The target is a DUF4242 domain-containing protein from Streptomycetaceae. Its site comprises a strand, a neighboring helix and the loop between them, and the binder is a 119-residue nanobody.

Target sequence: MYLTKTTVDTPGAAPQSARELHRHLLCSRAGTDCLQHARIDVHEGFVVFNLYVQARDLLDAARVAEQLCCRTMAGAGTCPSWAVRSTEVGP

Starting nanobody: QVKLQESGGGLVQPGESLTLSCAVSVRIDDHDTLGWYRQAPGKQREMVASISAEVDPEYLDSVKGRFTVSRDNTKNTVKLQMNSLKPEDTAIYYCNAHRDGDNSLDSYWGQGTQVTVSS

Backbone model:
């Protein structure tokens, strides 16, 4: 299991709802997500996803986490100019 | 850390019943929302049943009247009674616990238990 922290910039958007983002995170991928824990923190101009994921290694964990976050942001559709700032992976 | 462990899944015939149980490794309190989600192959994960301390349980329309969710905070468990099972109910069933803050959400998932209703 790996802890990942993905920061997504949301310039010019109305405040995001953590509950709505969570709903889209749940719907973003069928059956292949190895997500055990998600913490979503919403700030002015950015969102932080702390995801605890099952992955083969650190690079795979970062890839899986970013894919989940990108699908969530695209599915929510509330900020068309969102962009991933960074993904950090820790032991 | 927090672990959720599902049990009670299996292979059954249409019209039969199963009881799913979820053990939570930490104390459940009145601020936690607990629930059951399911995911069939090739489909999105969907909420089946949700329960909190403050409101009546919520159910997916297609399971209303057949499924009942309950919680026991003293045993840190949540259960899903599934009656009149149909092939469409075939899925991996996941237990979820989450707590909403003002600008944040924490969500925890179990590994899932397979329910298969033969056609």
């Amino acid at each position: 299991m790996y802890l990942t922290k993905t920061t997504v910039d949301t310039p010019g958007a109305a405040p995001q709802s953590a509950r709505e983002l969570h709903r889209h995170l749940l719907c973003s991928r069928a059956g292949t997500d190895c997500l055990q824990h998600a913490r979503i923190d919403v700030h002015e101009g950015f969102v932080v996803f702390n995801l605890y994921v099952q992955a083969r290694d650190l690079l795979d964990a970062a890839r899986v986490a970013e894919q989940l976050c990108c699908r969530t942001m695209a599915g929510a559709g509330t900020c068309p100019s969102w962009a991933v700032r960074s993904t950090e992976v820790g032991p | 850390q927090v672990k959720l462990q599902e049990s009670g899944g299996g292979l059954v015939q249409p019209g039969e019943s199963l009881t799913l149980s979820c053990a939570v490794s930490v104390r459940i309190d009145d601020h936690d929302t607990l629930g059951w989600y399911r995911q069939a192959p090739g489909k999105q994960r969907e909420m089946v049943a949700s329960i909190s301390a403050e409101v009546d349980p919520e159910y997916l329309d297609s399971v209303k009247g057949r499924f009942t969710v309950s919680r026991d905070n003293t045993k840190n468990t949540v259960k899903l009674q599934m009656n009149s099972l149909k092939p469409e109910d075939t899925a991996i069933y996941y237990c979820n616990a989450h707590r909403d803050g003002d600008n944040s959400l924490d969500s925890y998932w179990g590994q899932g238990t397979q329910v298969t209703v033969s056609s």

All structures and outcomes here are computed, not measured. Numbering runs sequentially along each chain, without an antibody scheme.

At the start, the nanobody's CDR3 lies along the target strand: binder Asn103, Leu105, Ser107 and framework Trp109 form backbone hydrogen bonds with target Val42, Ile40, Ala38 and Gln36, respectively. CDR3 side chains reach the target's Ala18, Arg19 and His22 on the helix, and its His37, Arg39 and Asp41 on the strand.

The first design makes H98V, D100E, D106E and S107T in CDR3. Binder His98 and Ser107 rest against target His22, the serine also hydrogen bonding to it. Asp100 forms a salt bridge with target Arg19, and Asp106 bonds to target His37 and Arg39. Predicted binding is about the same, so the start remains the current lead. Both glutamates keep the salt bridges and Thr107 keeps the hydrogen bonds, suggesting that conserved chemistry is tolerated. Val98 makes no steady contact, and binder Tyr37 leaves target Leu26.

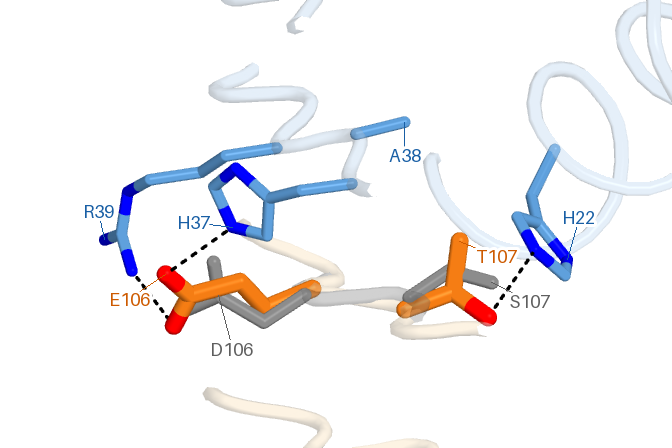
S107T and D106E, with old side chains gray, new ones orange, and target His22, His37, Ala38 and Arg39 blue. Here and below, any dashes link polar atoms that lie close in one sampled model; the text goes by what most predictions agree on, which may be fewer bonds.

Next, S107L and Y108N replace the serine at target His22 and a tyrosine that lies against and hydrogen bonds to target His37. This is expected to be a much weaker binder. It cannot be placed confidently, so losing the serine hydroxyl or the aromatic ring is only a possible cause.

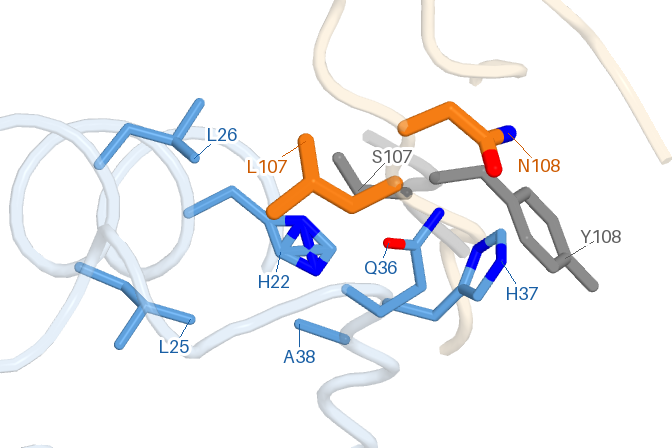
S107L and Y108N near target His22, Leu26 and His37.

S104L, L105F, D106A and Y108W come together. Ser104 touches target Arg39 and Asp41, Leu105 sits against target Ala18 and His22, and Asp106 and Tyr108 share target His37. Predicted binding falls sharply, with no reliable pose. Added bulk and the lost charge opposite Arg39 could both contribute.

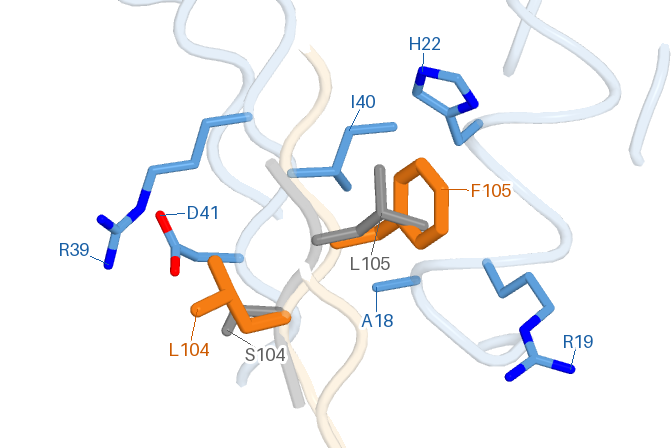
L105F and S104L near target Ala18, His22, Arg39 and Asp41.

S104G and D106G remove the two side chains that bond to target Arg39. A far weaker binder is expected, and its placement is uncertain. Glycine offers the arginine no side-chain partner and may also loosen the paired backbone.

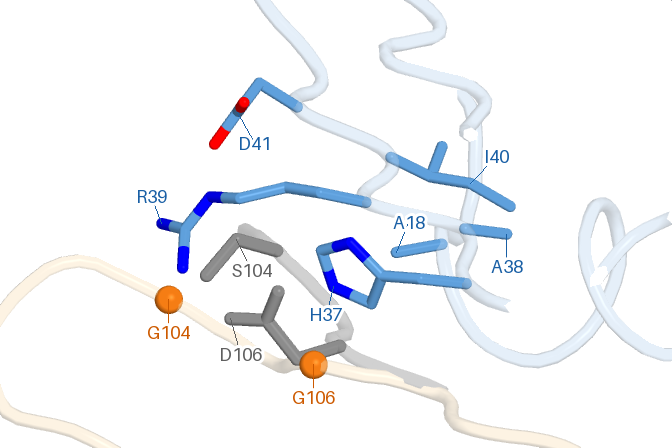
S104G and D106G laid onto the earlier pose, by target His37, Arg39 and Asp41.

Another design combines I28L, at a CDR1 position without steady contact, with H98V, D100E and S107V, which face target His22 and Arg19. It is expected to be a weaker binder, and no clear pose emerges. H98V and D100E were tolerated alongside Thr107, so suspicion falls on Val107, shaped like threonine but lacking its hydroxyl. I28L cannot be excluded.

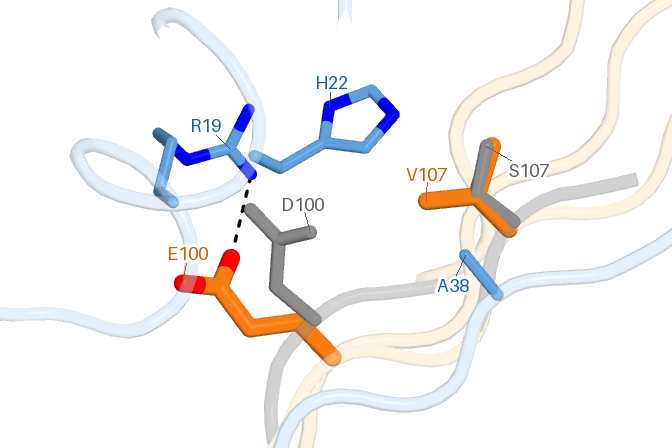
S107V and D100E with target Arg19, His22 and Ala38.

D32W and H98V change a CDR1 aspartate with no steady contact and the histidine resting on target His22. The result is expected to be a stronger binder and becomes the current lead, carrying both changes forward. Binder Trp32 has no steady partner either, and Val98 only grazes target Arg19 and His22. The contacts do not explain the gain, though an effect on loop shape is possible.

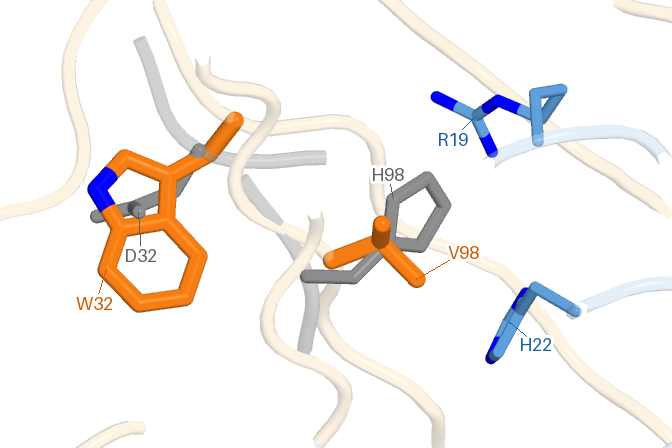
H98V and D32W with target Arg19 and His22.

On this background, D100A, N103H, S104G and S107W alter the partners of target Arg19, Val42, Arg39 and His22, respectively. Expected binding is much weaker, with no dependable pose. A salt bridge is forfeited, and tryptophan may be too large between the target's helix and strand.

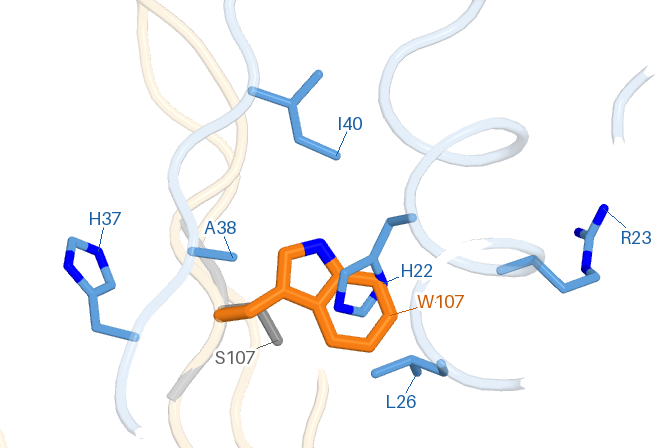
S107W laid onto the earlier pose, near target His22, Leu26 and Ala38.

A53G in CDR2 and G101E in CDR3, neither at a steady contact, accompany D100E and D106Y, at the acids paired with target Arg19 and Arg39. The prediction is a far weaker binder that finds no settled position. D100E keeps its charge, so losing the acid at 106 seems the likelier of those two to be costly.

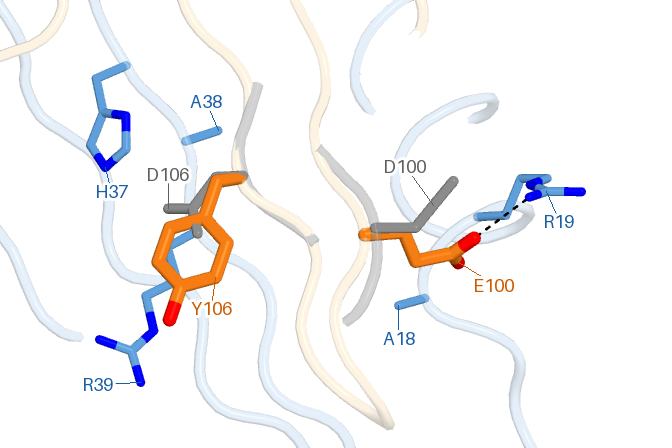
D106Y and D100E beside target Arg19, His37 and Arg39.

S104Q, L105M, D106E and S107L rewrite the stretch running along target Ala38 to Asp41 and touching His22. This design is expected to bind much more weakly. Its geometry is unresolved, but all four side chains grow, which could crowd the strand pairing.

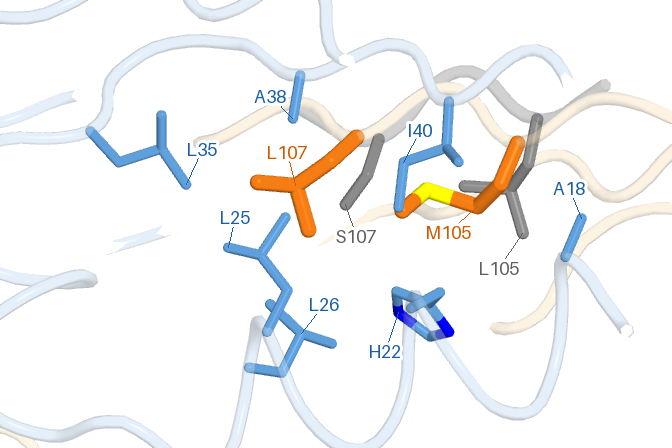
L105M and S107L among target Ala18, His22, Ala38 and Ile40.

D100E, G101E, D106Q and S107R change both partners of the target arginines, a glycine without steady contact and the serine at target His22. A much weaker binder is predicted, with no trustworthy pose. Neutralizing position 106 and adding a long cation probably suits this arginine-bearing surface poorly.

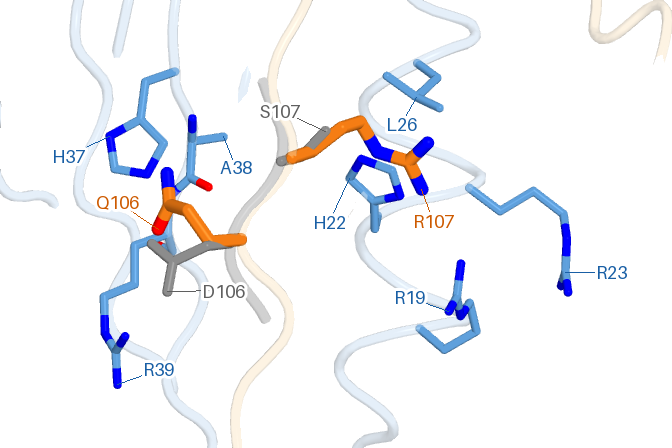
S107R and D106Q laid onto the earlier pose, by target His22, His37 and Arg39.

E54G, D100E, D102G and S104T follow. Binder Glu54 in CDR2 and Asp102 make no steady contact, Asp100 pairs with target Arg19, and Ser104 hydrogen bonds to target Arg39 while touching Asp41. This is expected to be a stronger binder, and all four changes pass into the current lead. Glu100 keeps the salt bridge, while Thr104 now leans on Arg39 and hydrogen bonds to Asp41. Contacts from binder Arg45 to target Thr32 and from binder Leu105 to target Arg19 disappear. Threonine's hydroxyl and preference for strands may help, but no single change can be credited.

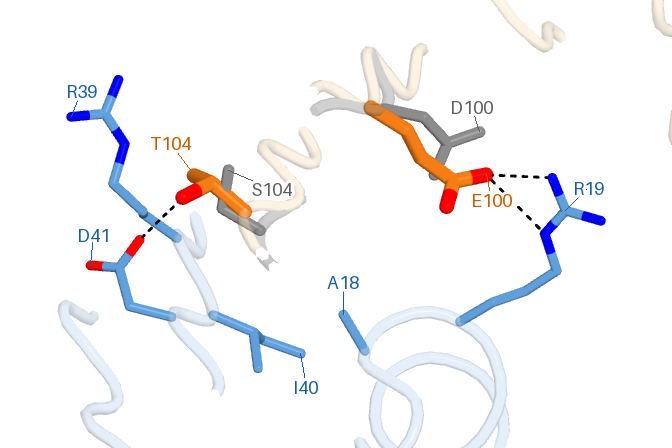
S104T and D100E with target Arg19, Arg39 and Asp41.

E58D, N96F, S107Y and Y108M alter a CDR2 glutamate without steady contact, an asparagine brushing target His22, the serine bonded to it, and the tyrosine on target His37. Predicted binding drops far below the current lead's. No pose is convincing, though tyrosine at 107 plausibly needs more room than there is.

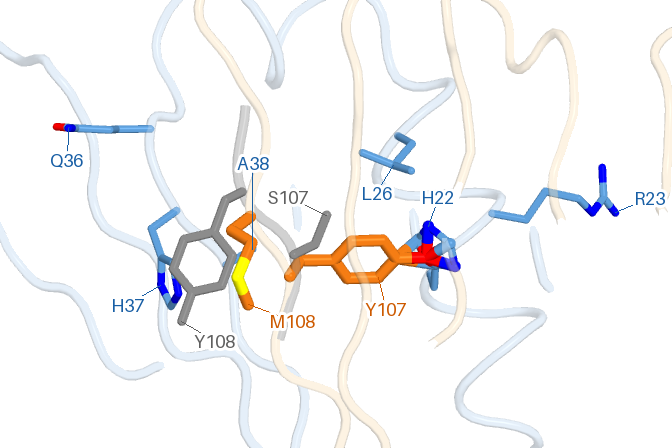
S107Y and Y108M near target His22, Leu26 and His37.

L105F and S107D change two neighbors of target His22, the leucine also touching target Ala18. The design is expected to be a much weaker binder. Yet both keep their backbone bonds, Phe105 additionally reaches target Arg19, and Asp107 bonds to His22 and the target's Ala38 backbone. Binder Thr104 loses its bond to target Asp41. The cost of partly burying a carboxylate, or of fitting a ring, may outweigh the added contacts.

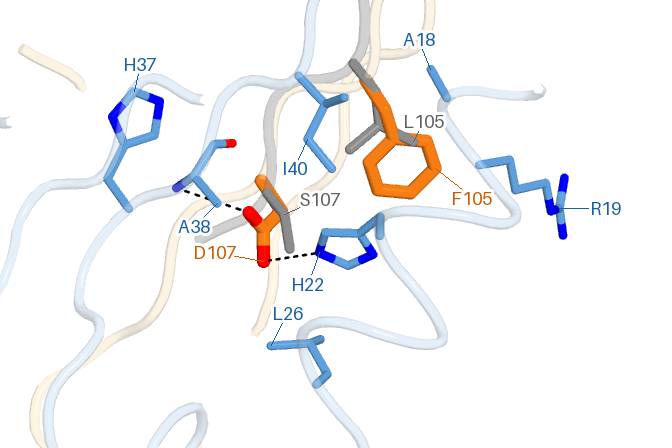
L105F and S107D with target Ala18, Arg19, His22 and Ala38.

N96K, L105F, S107R and Y108F replace the residues around target His22 and the tyrosine against target His37. Much weaker binding is expected, and the complex is poorly defined. The new positive charges may be unwelcome near the target's arginines, as may the extra bulk.

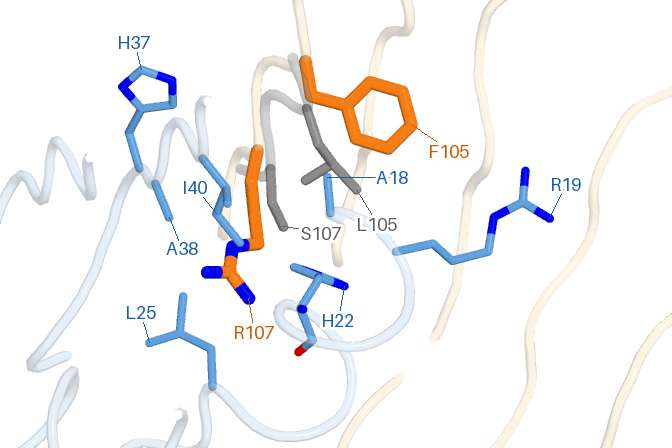
L105F and S107R laid onto the earlier pose, by target Ala18, Arg19 and His22.

With N96Y, T104V, L105W and Y108L, the affected contacts are to target His22, Arg39, Asp41, Ala18 and His37. This too is predicted to be a far weaker binder, without a firm pose. Keeping Ser107 is evidently not enough; Trp105 may crowd the helix, and Val104 has no hydroxyl for Asp41.

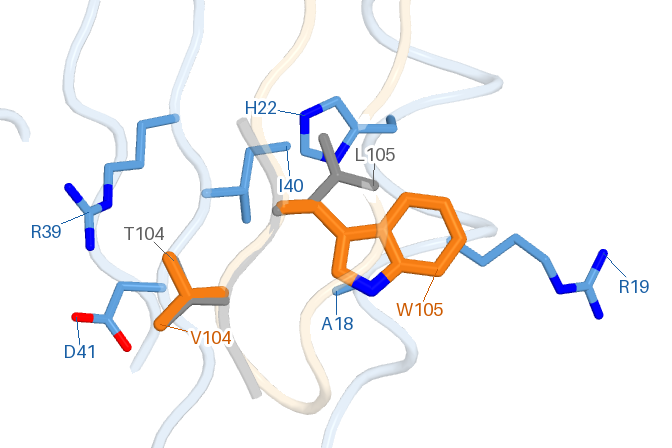
L105W and T104V near target Ala18, His22, Arg39 and Asp41.

V98S, L105Y, D106S and Y108I change the valine grazing target His22, the leucine on the helix, and both partners of target His37. The expected result is a much weaker binder. The nanobody adopts a different pose, with Tyr105 against target Leu58, Leu59, Ala62 and Val89 and backbone-bonded to the last. Ser106 and Ile108 only skim target residues 85 to 88, and Ser98 has no steady contact. The move suggests that the loop no longer matches its original site.

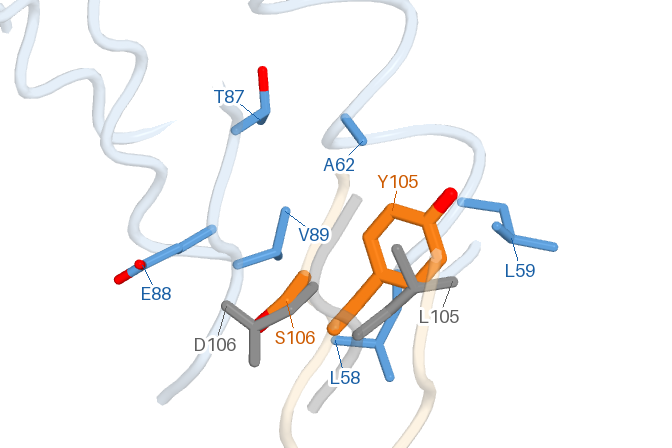
L105Y and D106S, with the old binder laid onto the new pose, near target Leu58, Leu59, Glu88 and Val89.

V98N, E100Y, S107I and Y108F act on contacts with target His22, Arg19 and His37. Binding is predicted to weaken greatly, leaving the placement in doubt. Losing both the acid for Arg19 and the hydroxyl for His22 is a reasonable explanation.

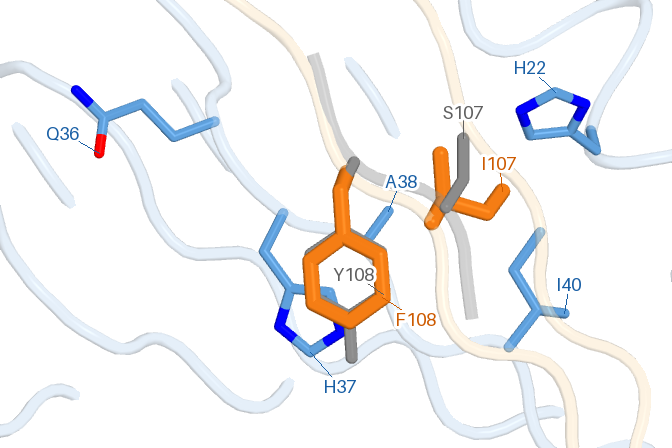
S107I and Y108F laid onto the earlier pose, beside target His22, His37 and Ala38.

E100D, N103V, T104I and S107Q alter the partners of target Arg19, Val42, Asp41 and His22, respectively. Again a far weaker binder is expected, with no secure pose. Aspartate served at 100 in earlier leads, so the other changes, which add bulk or remove polar groups along the paired strand, are likelier causes.

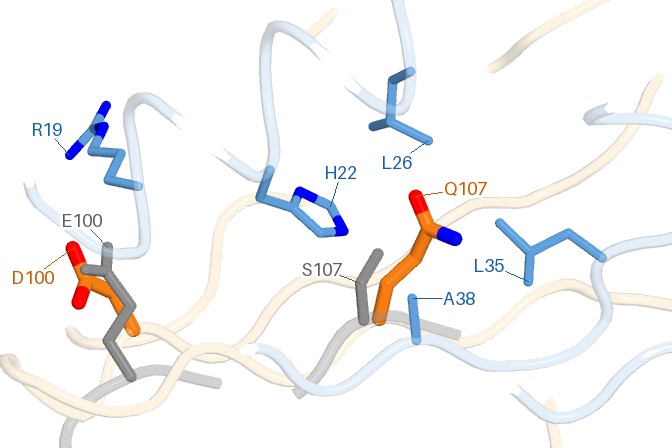
S107Q and E100D with target Arg19, His22 and Ala38.

E100V, T104V, S107Y and Y108W replace side chains bonded to target Arg19, Asp41 and His22, plus the ring on target His37. This is expected to be a much weaker binder. Its contacts cannot be read reliably, but greasier side chains probably cannot make up for those polar bonds.

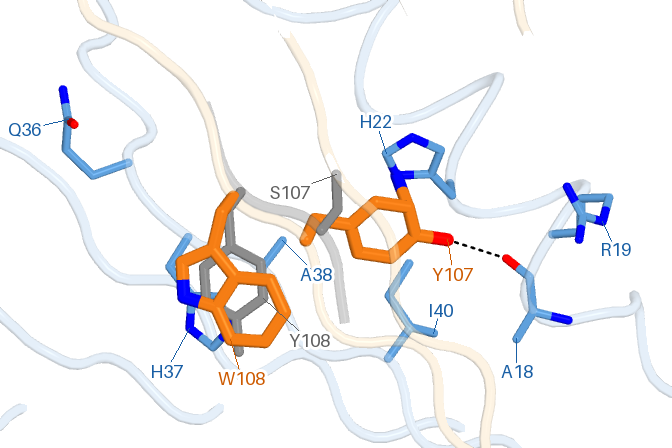
S107Y and Y108W near target His22, Gln36 and His37.

The best design overall carries D32W, E54G, H98V, D100E, D102G and S104T. It is expected to be a much stronger binder than the start, although its modelled interface is only moderately confident.

Final nanobody: QVKLQESGGGLVQPGESLTLSCAVSVRIDDHWTLGWYRQAPGKQREMVASISAGVDPEYLDSVKGRFTVSRDNTKNTVKLQMNSLKPEDTAIYYCNAVREGGNTLDSYWGQGTQVTVSS

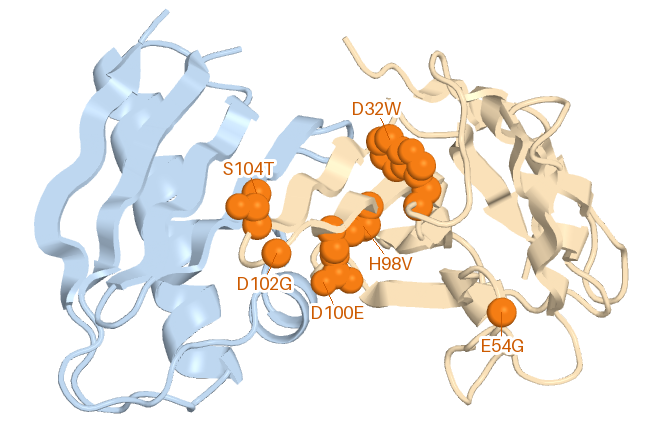
The final complex, with the target pale blue, the binder pale orange and side chains that differ from the start as orange spheres.

The predictions favor a binder that pairs its backbone with the target strand through positions 103, 105, 107 and 109. Beside this, framework Gln39, Arg45 and Tyr94 hold the target loop at Cys27, Asp33 and Thr32. The preferred side chains are acids at 100 and 106 for target Arg19 and Arg39, a small hydroxyl-bearing residue at 104 and at 107, leucine at 105 against the helix, and tyrosine at 108 on target His37.

Predicted gains come with conservative changes at these contacts and freer ones outside them. The things to avoid appear to be bulk, charge or a missing hydroxyl at 107, aromatic rings at 105, glycine within the paired stretch, and loss of either acid. Because the changes always come in groups, each of these preferences remains an inference.